# Tuning a minibinder against a metallophosphoesterase, swap by swap

The target, a metallophosphoesterase family protein from Hyphomicrobiales: TIDPEQFDWLASTLDSHPDLPKLIVVHHPPALGEEADVAHWRTIHFPQSERFRELLKGRNIIGILSGHIHHDRVSVWHGIPVVVGTGQHAATDILRTDILRMVRGASFGIGTIRPSGLTMAFVPLPSDRAELNTYPLELLMARAMPVAAE

The starting 92-residue minibinder: LKDLLVAFFDDDKKDKKDKDKGYVKEFKNKNKKDKKKKGEINFVFIPGDDKIDEDKVKEILKRVEDSGIYEILDVDYLKAIKIVIVEIPKKN

Predicted starting complex, target first:
């Protein structure tokens, strides 16, 4: 859970440079509302993601860079590109939806910012993609957020 | 393109003694008036997990430098994500 003071800091920071294009770097990407019930351990908690969205609105945000979920992924979230990178050691096998399968893998990005916007090109590092770990998804979902009797 | 503001937003409150909620870095756009570079800012994005593995960073940056396309200018960090400013050098 993000402390309210951190949102106050972010708001003040964005206001201090209203004209500059801004890139937000945050470890957890914001939650896509349609995925909140299956991916909430992977993201900023959904109510705070919505608060984050309101804070960024109209503030010349050219993109959000994140990690944590160990996959090269691009979303356009309420008009803002959200770019997530794999990381340095392990990648999620997103073609396994029944478990969380982690394989050896890494990538980095070459980003370019122009007046027209952000470009991100991912560069994979060599890997044998050996399986490192598997986790039952139900255990991860239970630990990340208590499921209310909904 | 003007200068770039990068805000490193700390969404992890494990260190409750840290009064810094995040930090910002303003990257000057040295290419504002360079027609060949079209005012662009280039960077390397290196995500990590809980912390940055600096040996892996060196490997990545060497690969970037060995390409002959980019020159490393600045290196900056927040916890698990590193942003490295690079440029396409002039051939003068």
């Amino acid at each position: 859970t993000i402390d309210p003071e951190q949102f106050d800091w972010l708001a003040s920071t964005l206001d201090s440079h209203p004209d500059l294009p801004k890139l937000i770097v945050v470890h957890h990407p914001p939650a896509l509302g349609e995925e909140a019930d299956v991916a909430h351990w992977r993201t900023i908690h959904f109510p705070q993601s919505e608060r984050f969205r309101e804070l960024l609105k109209g503030r010349n945000i050219i993109g959000i860079l994140s990690g944590h979920i160990h996959h090269d992924r691009v979303s356009v979230w309420h008009g803002i590109p959200v770019v997530v990178g794999t990381g340095q050691h392990a990648a999620t096998d997103i073609l396994r939806t029944d478990i969380l399968r982690m394989v050896r893998g890494a990538s980095f990005g070459i980003g370019t910012i122009r007046p027209s916007g952000l470009t991100m090109a991912f560069v994979p590092l060599p890997s044998d993609r050996a399986e490192l770990n598997t986790y039952p998804l139900e255990l991860l979902m239970a630990r990340a957020m208590p499921v209310a009797a909904e | 393109l003007k200068d770039l503001l990068v805000a490193f937003f700390d969404d992890d409150k494990k260190d409750k003694k840290d009064k810094d909620k995040g930090y910002v870095k303003e990257f000057k756009n040295k290419n504002k008036k360079d027609k060949k570079k079209k005012g662009e800012i280039n960077f390397v994005f290196i995500p990590g997990d809980d912390k940055i593995d600096e040996d892996k960073v060196k490997e990545i940056l060497k690969r970037v430098e060995d390409s002959g396309i980019y020159e490393i200018l600045d290196v900056d960090y927040l916890k698990a994500i590193k942003i490295v400013i690079v440029e396409i050098p002039k051939k003068n």

The site is built around two target strands, Lys22 to Val26 and Phe108 to Arg114, which pair backbone to backbone with the binder's first and third strands. A helix carrying Trp9 and Thr13 and a loop carrying Gln88 and His89 lie alongside.

Every structure and binding outcome here comes from computation, not experiment. Each step makes two swaps in the template, the best design so far, and is compared with it.

## 1. What does Lys13Pro + Arg63Val do?

Result: Predicted binding is weaker, so the template stays. Binder Lys13, in a loop, rests against target Asp3, which proline only grazes. Helical Arg63 reaches target Leu125, but the shorter valine does not. Either loss could be responsible.

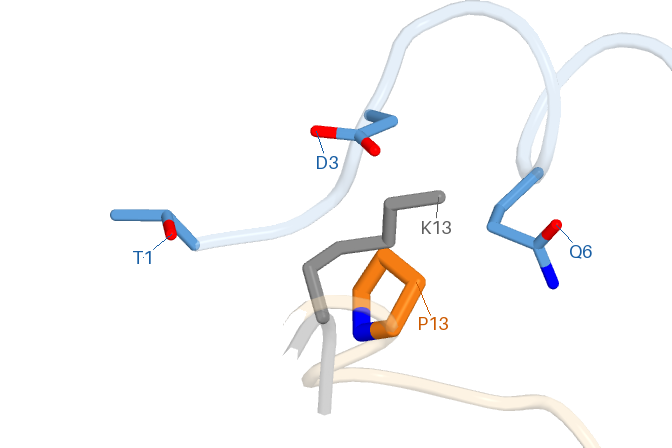
Lys13Pro near target Thr1, Asp3 and Gln6, with the old side chain gray, the new one orange and target residues blue. Dashes in these pictures mark polar contacts in a single prediction; some don't hold up in repeat predictions, and the text doesn't count them.

## 2. How does Gly48Asn + Tyr70Glu fare?

Result: Predicted binding is essentially unchanged, and neither swap is kept. Binder loop position 48 only skims target Gln88 with either residue. Glu70 gives up the tyrosine's contact with target Ile110, which suggests that contact is dispensable.

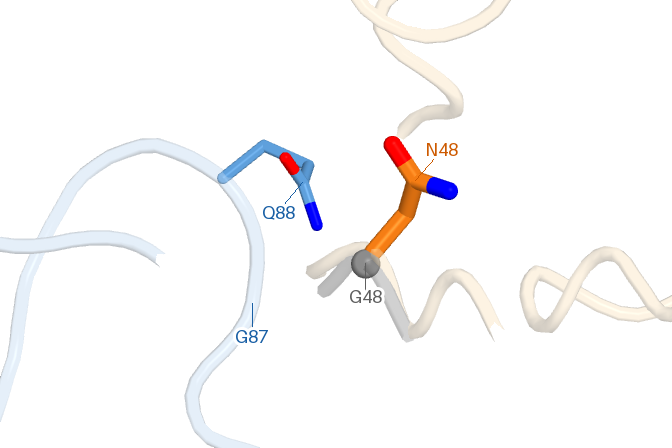
Gly48Asn beside target Gly87 and Gln88.

## 3. What happens with Tyr70Leu + Ile81Asn?

Result: Predicted binding is probably reduced, and the template stands. Binder Leu70 has no steady hold on target Ile110, Asn81 loses the isoleucine's contacts with target Val25 and Ser66, and the binder shifts. Given step 2, the likelier cost is placing a polar amide where a hydrophobic side chain covered Val25.

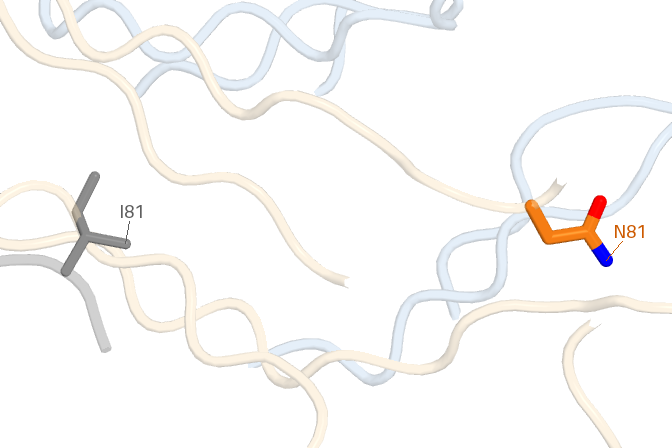
Ile81Asn, with the old binder overlaid on the new pose and no target residue near enough to draw.

## 4. Does Glu40Asp + Tyr70Leu change anything?

Result: Predicted binding holds level, so the template is retained. Binder Asp40, just before the third strand, loses the glutamate's contact with target Thr112 but keeps the salt bridge to target Arg114. Leu70 hardly reaches target Ile110, and the pose shifts again. That Leu70 is tolerated here adds to the suspicion on Ile81Asn.

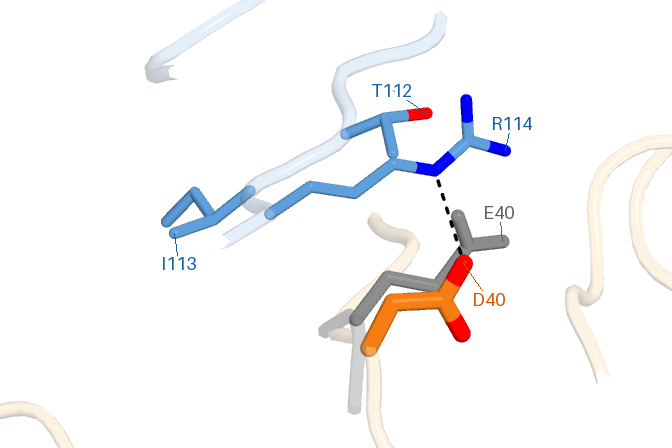
Edit Glu40Asp with target Thr112, Ile113 and Arg114.

## 5. Where does Asp3Ala + Asn42His lead?

Result: The pair is predicted to boost binding and becomes the template. In the binder's first strand, Asp3 only brushes the target, while Ala3 nestles against target Pro21 and Ile113, nonpolar neighbors that plausibly suit a methyl better than a charge. In the third strand, His42 keeps the asparagine's hydrogen bond to target Thr112 and adds packing against it.

The first strand also appears to slide by one residue, with binder Leu4 taking over Leu5's backbone bond to target Pro21. Neither swap can be credited alone.

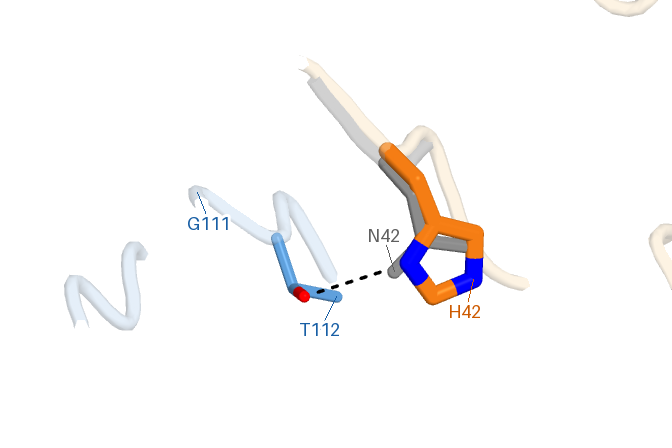
Asn42His next to target Gly111 and Thr112.

## 6. What comes of Leu4Phe + Ile41Lys?

Result: Predicted binding stays about the same, and both swaps are dropped. Binder Phe4 keeps the leucine's backbone bonds and its contacts with target His17 and Leu20, though not with target Lys22. Lys41 preserves the backbone pairing with target Ile113, which needs no particular side chain.

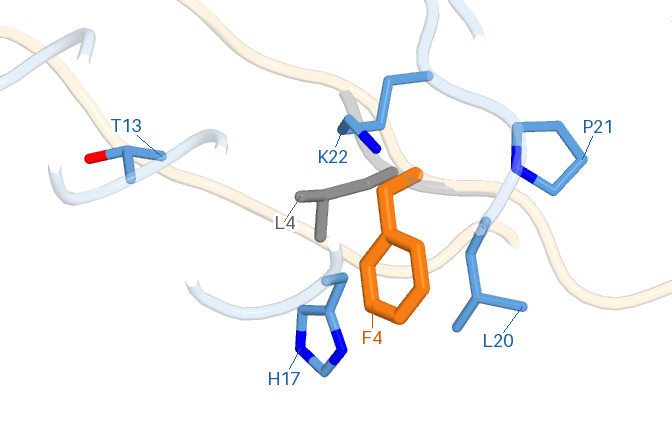
Leu4Phe among target Thr13, His17, Leu20, Pro21 and Lys22.

## 7. What is the effect of Gly22Lys + Gly39Asn?

Result: Predicted binding is stronger, and both swaps enter the template. In the binder's second strand, Gly22 scarcely meets target Trp9, whereas lysine lies against it; a long aliphatic stem is a reasonable partner for an indole ring. Loop position 39 remains at the fringe of target Ile113 to Pro115. The Trp9 contact is the visible gain, though replacing flexible glycines may also steady the binder.

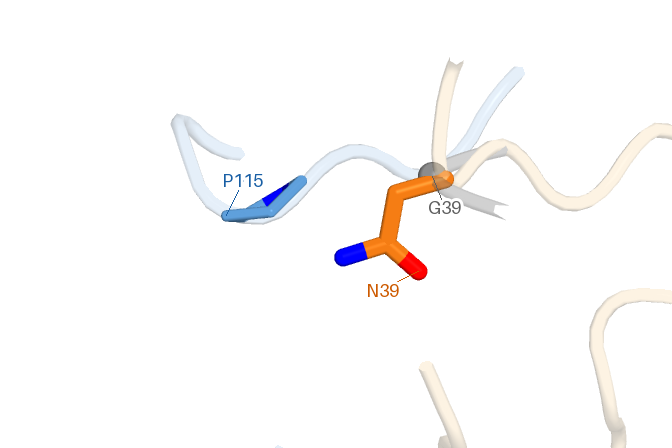
Gly39Asn near target Pro115.

## 8. How does Ala7Val + Glu40Lys turn out?

Result: These swaps are predicted to diminish binding and are discarded. Binder position 7, in the first strand, touches target Val25 either way. Lys40 replaces the salt bridge with a positive charge close to target Arg114, making repulsion the likely explanation.

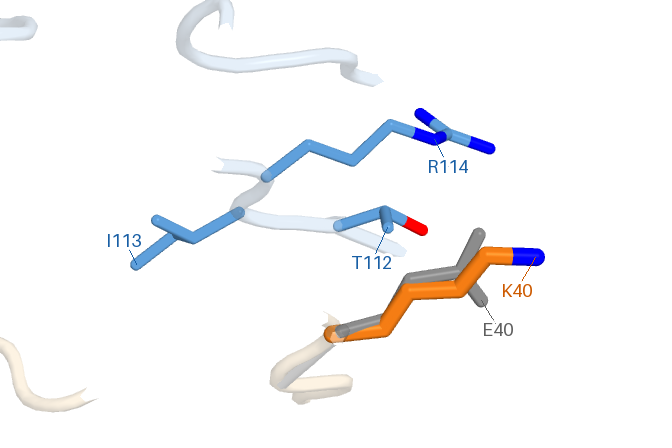
Glu40Lys with target Thr112, Ile113 and Arg114.

## 9. Does Arg63Glu + Ile72Val make a difference?

Result: Predicted binding hardly moves, leaving the template as it is. Binder Glu63 loosens the arginine's contact with target Leu125, and loop position 72 has no lasting target contact with either residue. The Leu125 contact therefore seems a weak explanation for step 1, although the template has since changed.

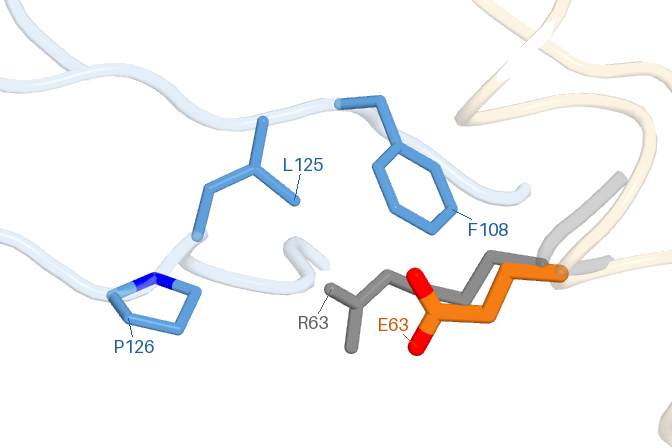
Arg63Glu near target Phe108, Leu125 and Pro126.

## 10. What follows from Leu4Tyr + Phe8Leu?

Result: Predicted binding is reduced, so neither swap carries forward. Binder Tyr4 adds a hydrogen bond to target His17 but loses target Lys22, as the tolerated Phe4 did. Binder Phe8, in the first strand, fills a hydrophobic pocket of target Ile2, Trp9, Leu10, Val26 and Phe52, and the smaller leucine no longer reaches Ile2. An underfilled pocket is a plausible cause, though the tyrosine cannot be cleared.

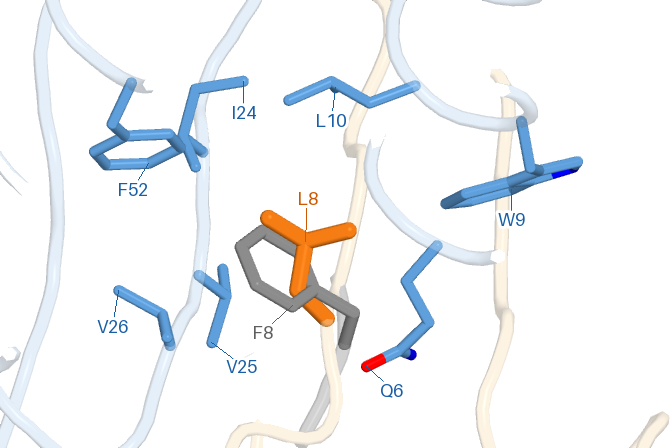
Phe8Leu among target Gln6, Trp9, Leu10, Ile24, Val25, Val26 and Phe52.

## 11. What does Val6Arg + Asp53Gln bring?

Result: Predicted binding is far weaker, and the template remains. Binder Val6 sits against target Trp9, Thr13 and Ile24 and makes backbone bonds to target Leu23 and Val25. Arg6 loses all of this and the pose shifts, probably because a long, charged side chain cannot fit that snug spot. In a binder loop, Gln53 keeps a backbone bond to target Gln88 but loses the aspartate's hydrogen bond and packing with target His89.

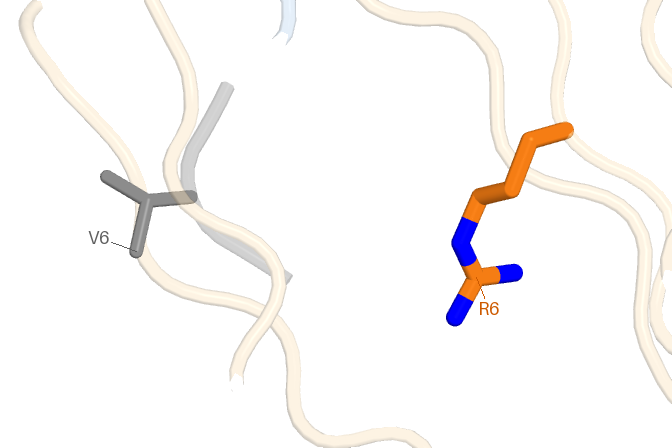
Val6Arg, with the old binder overlaid on the new pose and no target residue within drawing range.

## 12. What about Asp11Asn + Val44Asp?

Result: Predicted binding is much the same, and the swaps are set aside. Binder loop position 11 just grazes target Thr1 before and after. Position 44, in the third strand, only skims target Phe108 to Ile110, which may be why it tolerates a charge.

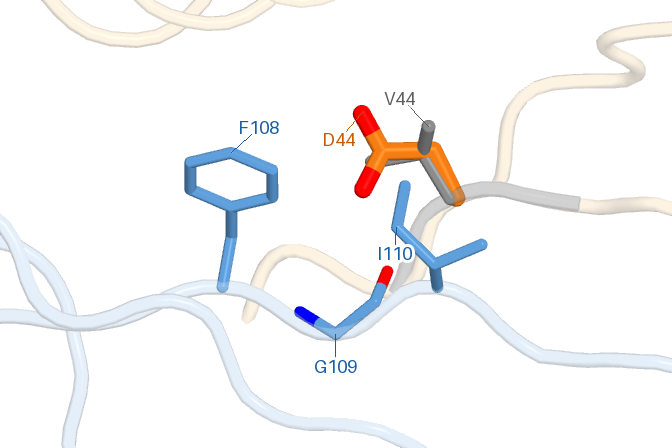
Val44Asp alongside target Phe108, Gly109 and Ile110.

## 13. How does Glu40Gln + Ile85Ser compare?

Result: Predicted binding is weaker, so the template is kept. Binder Gln40 still touches target Thr112, but a neutral amide cannot form the salt bridge to target Arg114. In the fourth strand, Ser85 gives up the isoleucine's contact with target Val25. Both losses could matter, and the first agrees with steps 4 and 8.

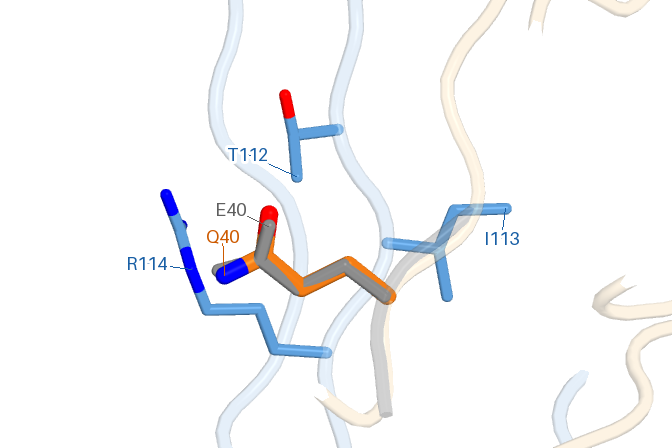
Glu40Gln beside target Thr112, Ile113 and Arg114.

## 14. What does Val57Thr + Ile60Val yield?

Result: Predicted binding is effectively unchanged, and neither swap is adopted. Both lie in the binder's second helix. Thr57 turns a glancing contact with target Gln88 into a hydrogen bond, while Val60 meets target Phe108 and Leu125 as isoleucine does. The new bond may simply replace one to water.

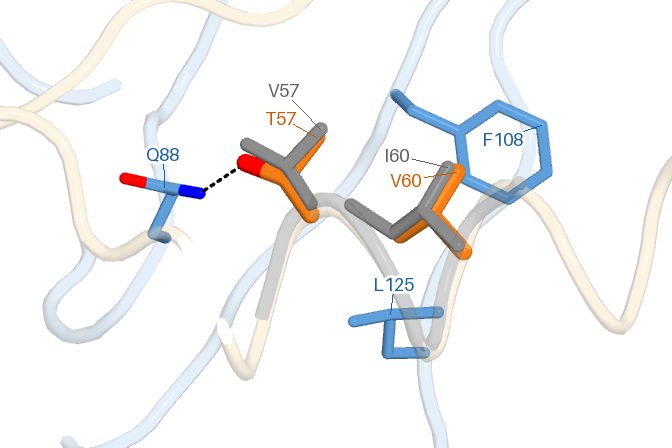
Ile60Val and Val57Thr with target Gln88, Phe108 and Leu125.

## 15. What happens with Glu26Arg + Asp53Pro?

Result: The pair is predicted to diminish binding sharply and is not kept. Binder Glu26, in the second strand, has no steady target contact, and arginine only brushes target His17 and Leu20. Pro53, which has neither a backbone NH nor a polar side chain, loses the aspartate's bonds to target Gln88 and His89. Both large drops involve replacing Asp53, which implicates it without isolating it.

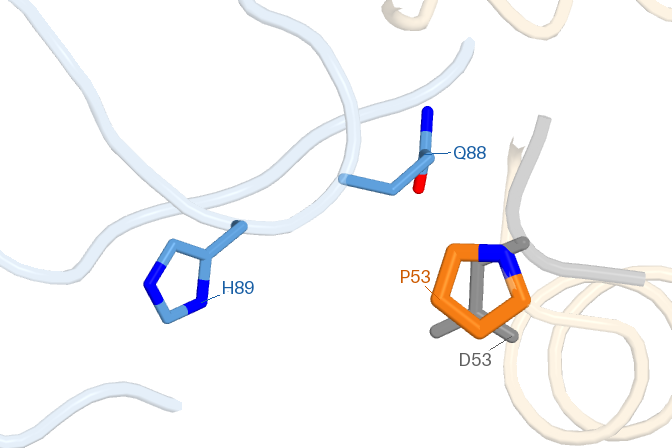
Asp53Pro near target Gln88 and His89.

## The best design

The best design is the template from step 7, carrying Asp3Ala + Gly22Lys + Gly39Asn + Asn42His. Its predicted binding is far stronger than the starting design's, and its interface is modelled with confidence.

Its sequence: LKALLVAFFDDDKKDKKDKDKKYVKEFKNKNKKDKKKKNEIHFVFIPGDDKIDEDKVKEILKRVEDSGIYEILDVDYLKAIKIVIVEIPKKN

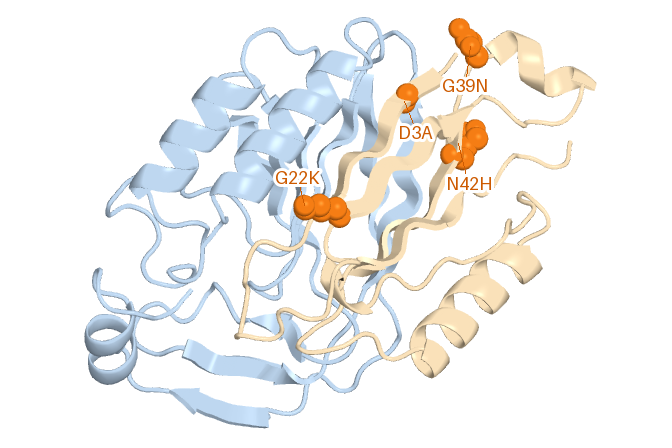
The final complex, with the target pale blue, the binder pale orange and side chains that differ from the start as orange spheres.

## What this target wants

The predictions favor a binder that pairs with both target strands and covers the hydrophobic surface around them. On the binder's first strand, that means a compact nonpolar residue at 6 and a large one, such as phenylalanine, at 8. On the third, Phe43 and Phe45 lie against target Leu65 and Met120, though no step tests them. Hydrophobic cover for target Val25, from binder Ile83 and Ile85 in the final model, also looks worth keeping.

Around that core, the models favor an acid at binder position 40 for target Arg114 and aspartate at 53 for target Gln88 and His89. Ala3 with His42, and Lys22 with Asn39, are favored as pairs.

They argue against a bulky charge at binder position 6, a positive or neutral residue at 40, replacing Asp53, and polar swaps over target Val25. Each warning rests on paired swaps, so the blame is inferred.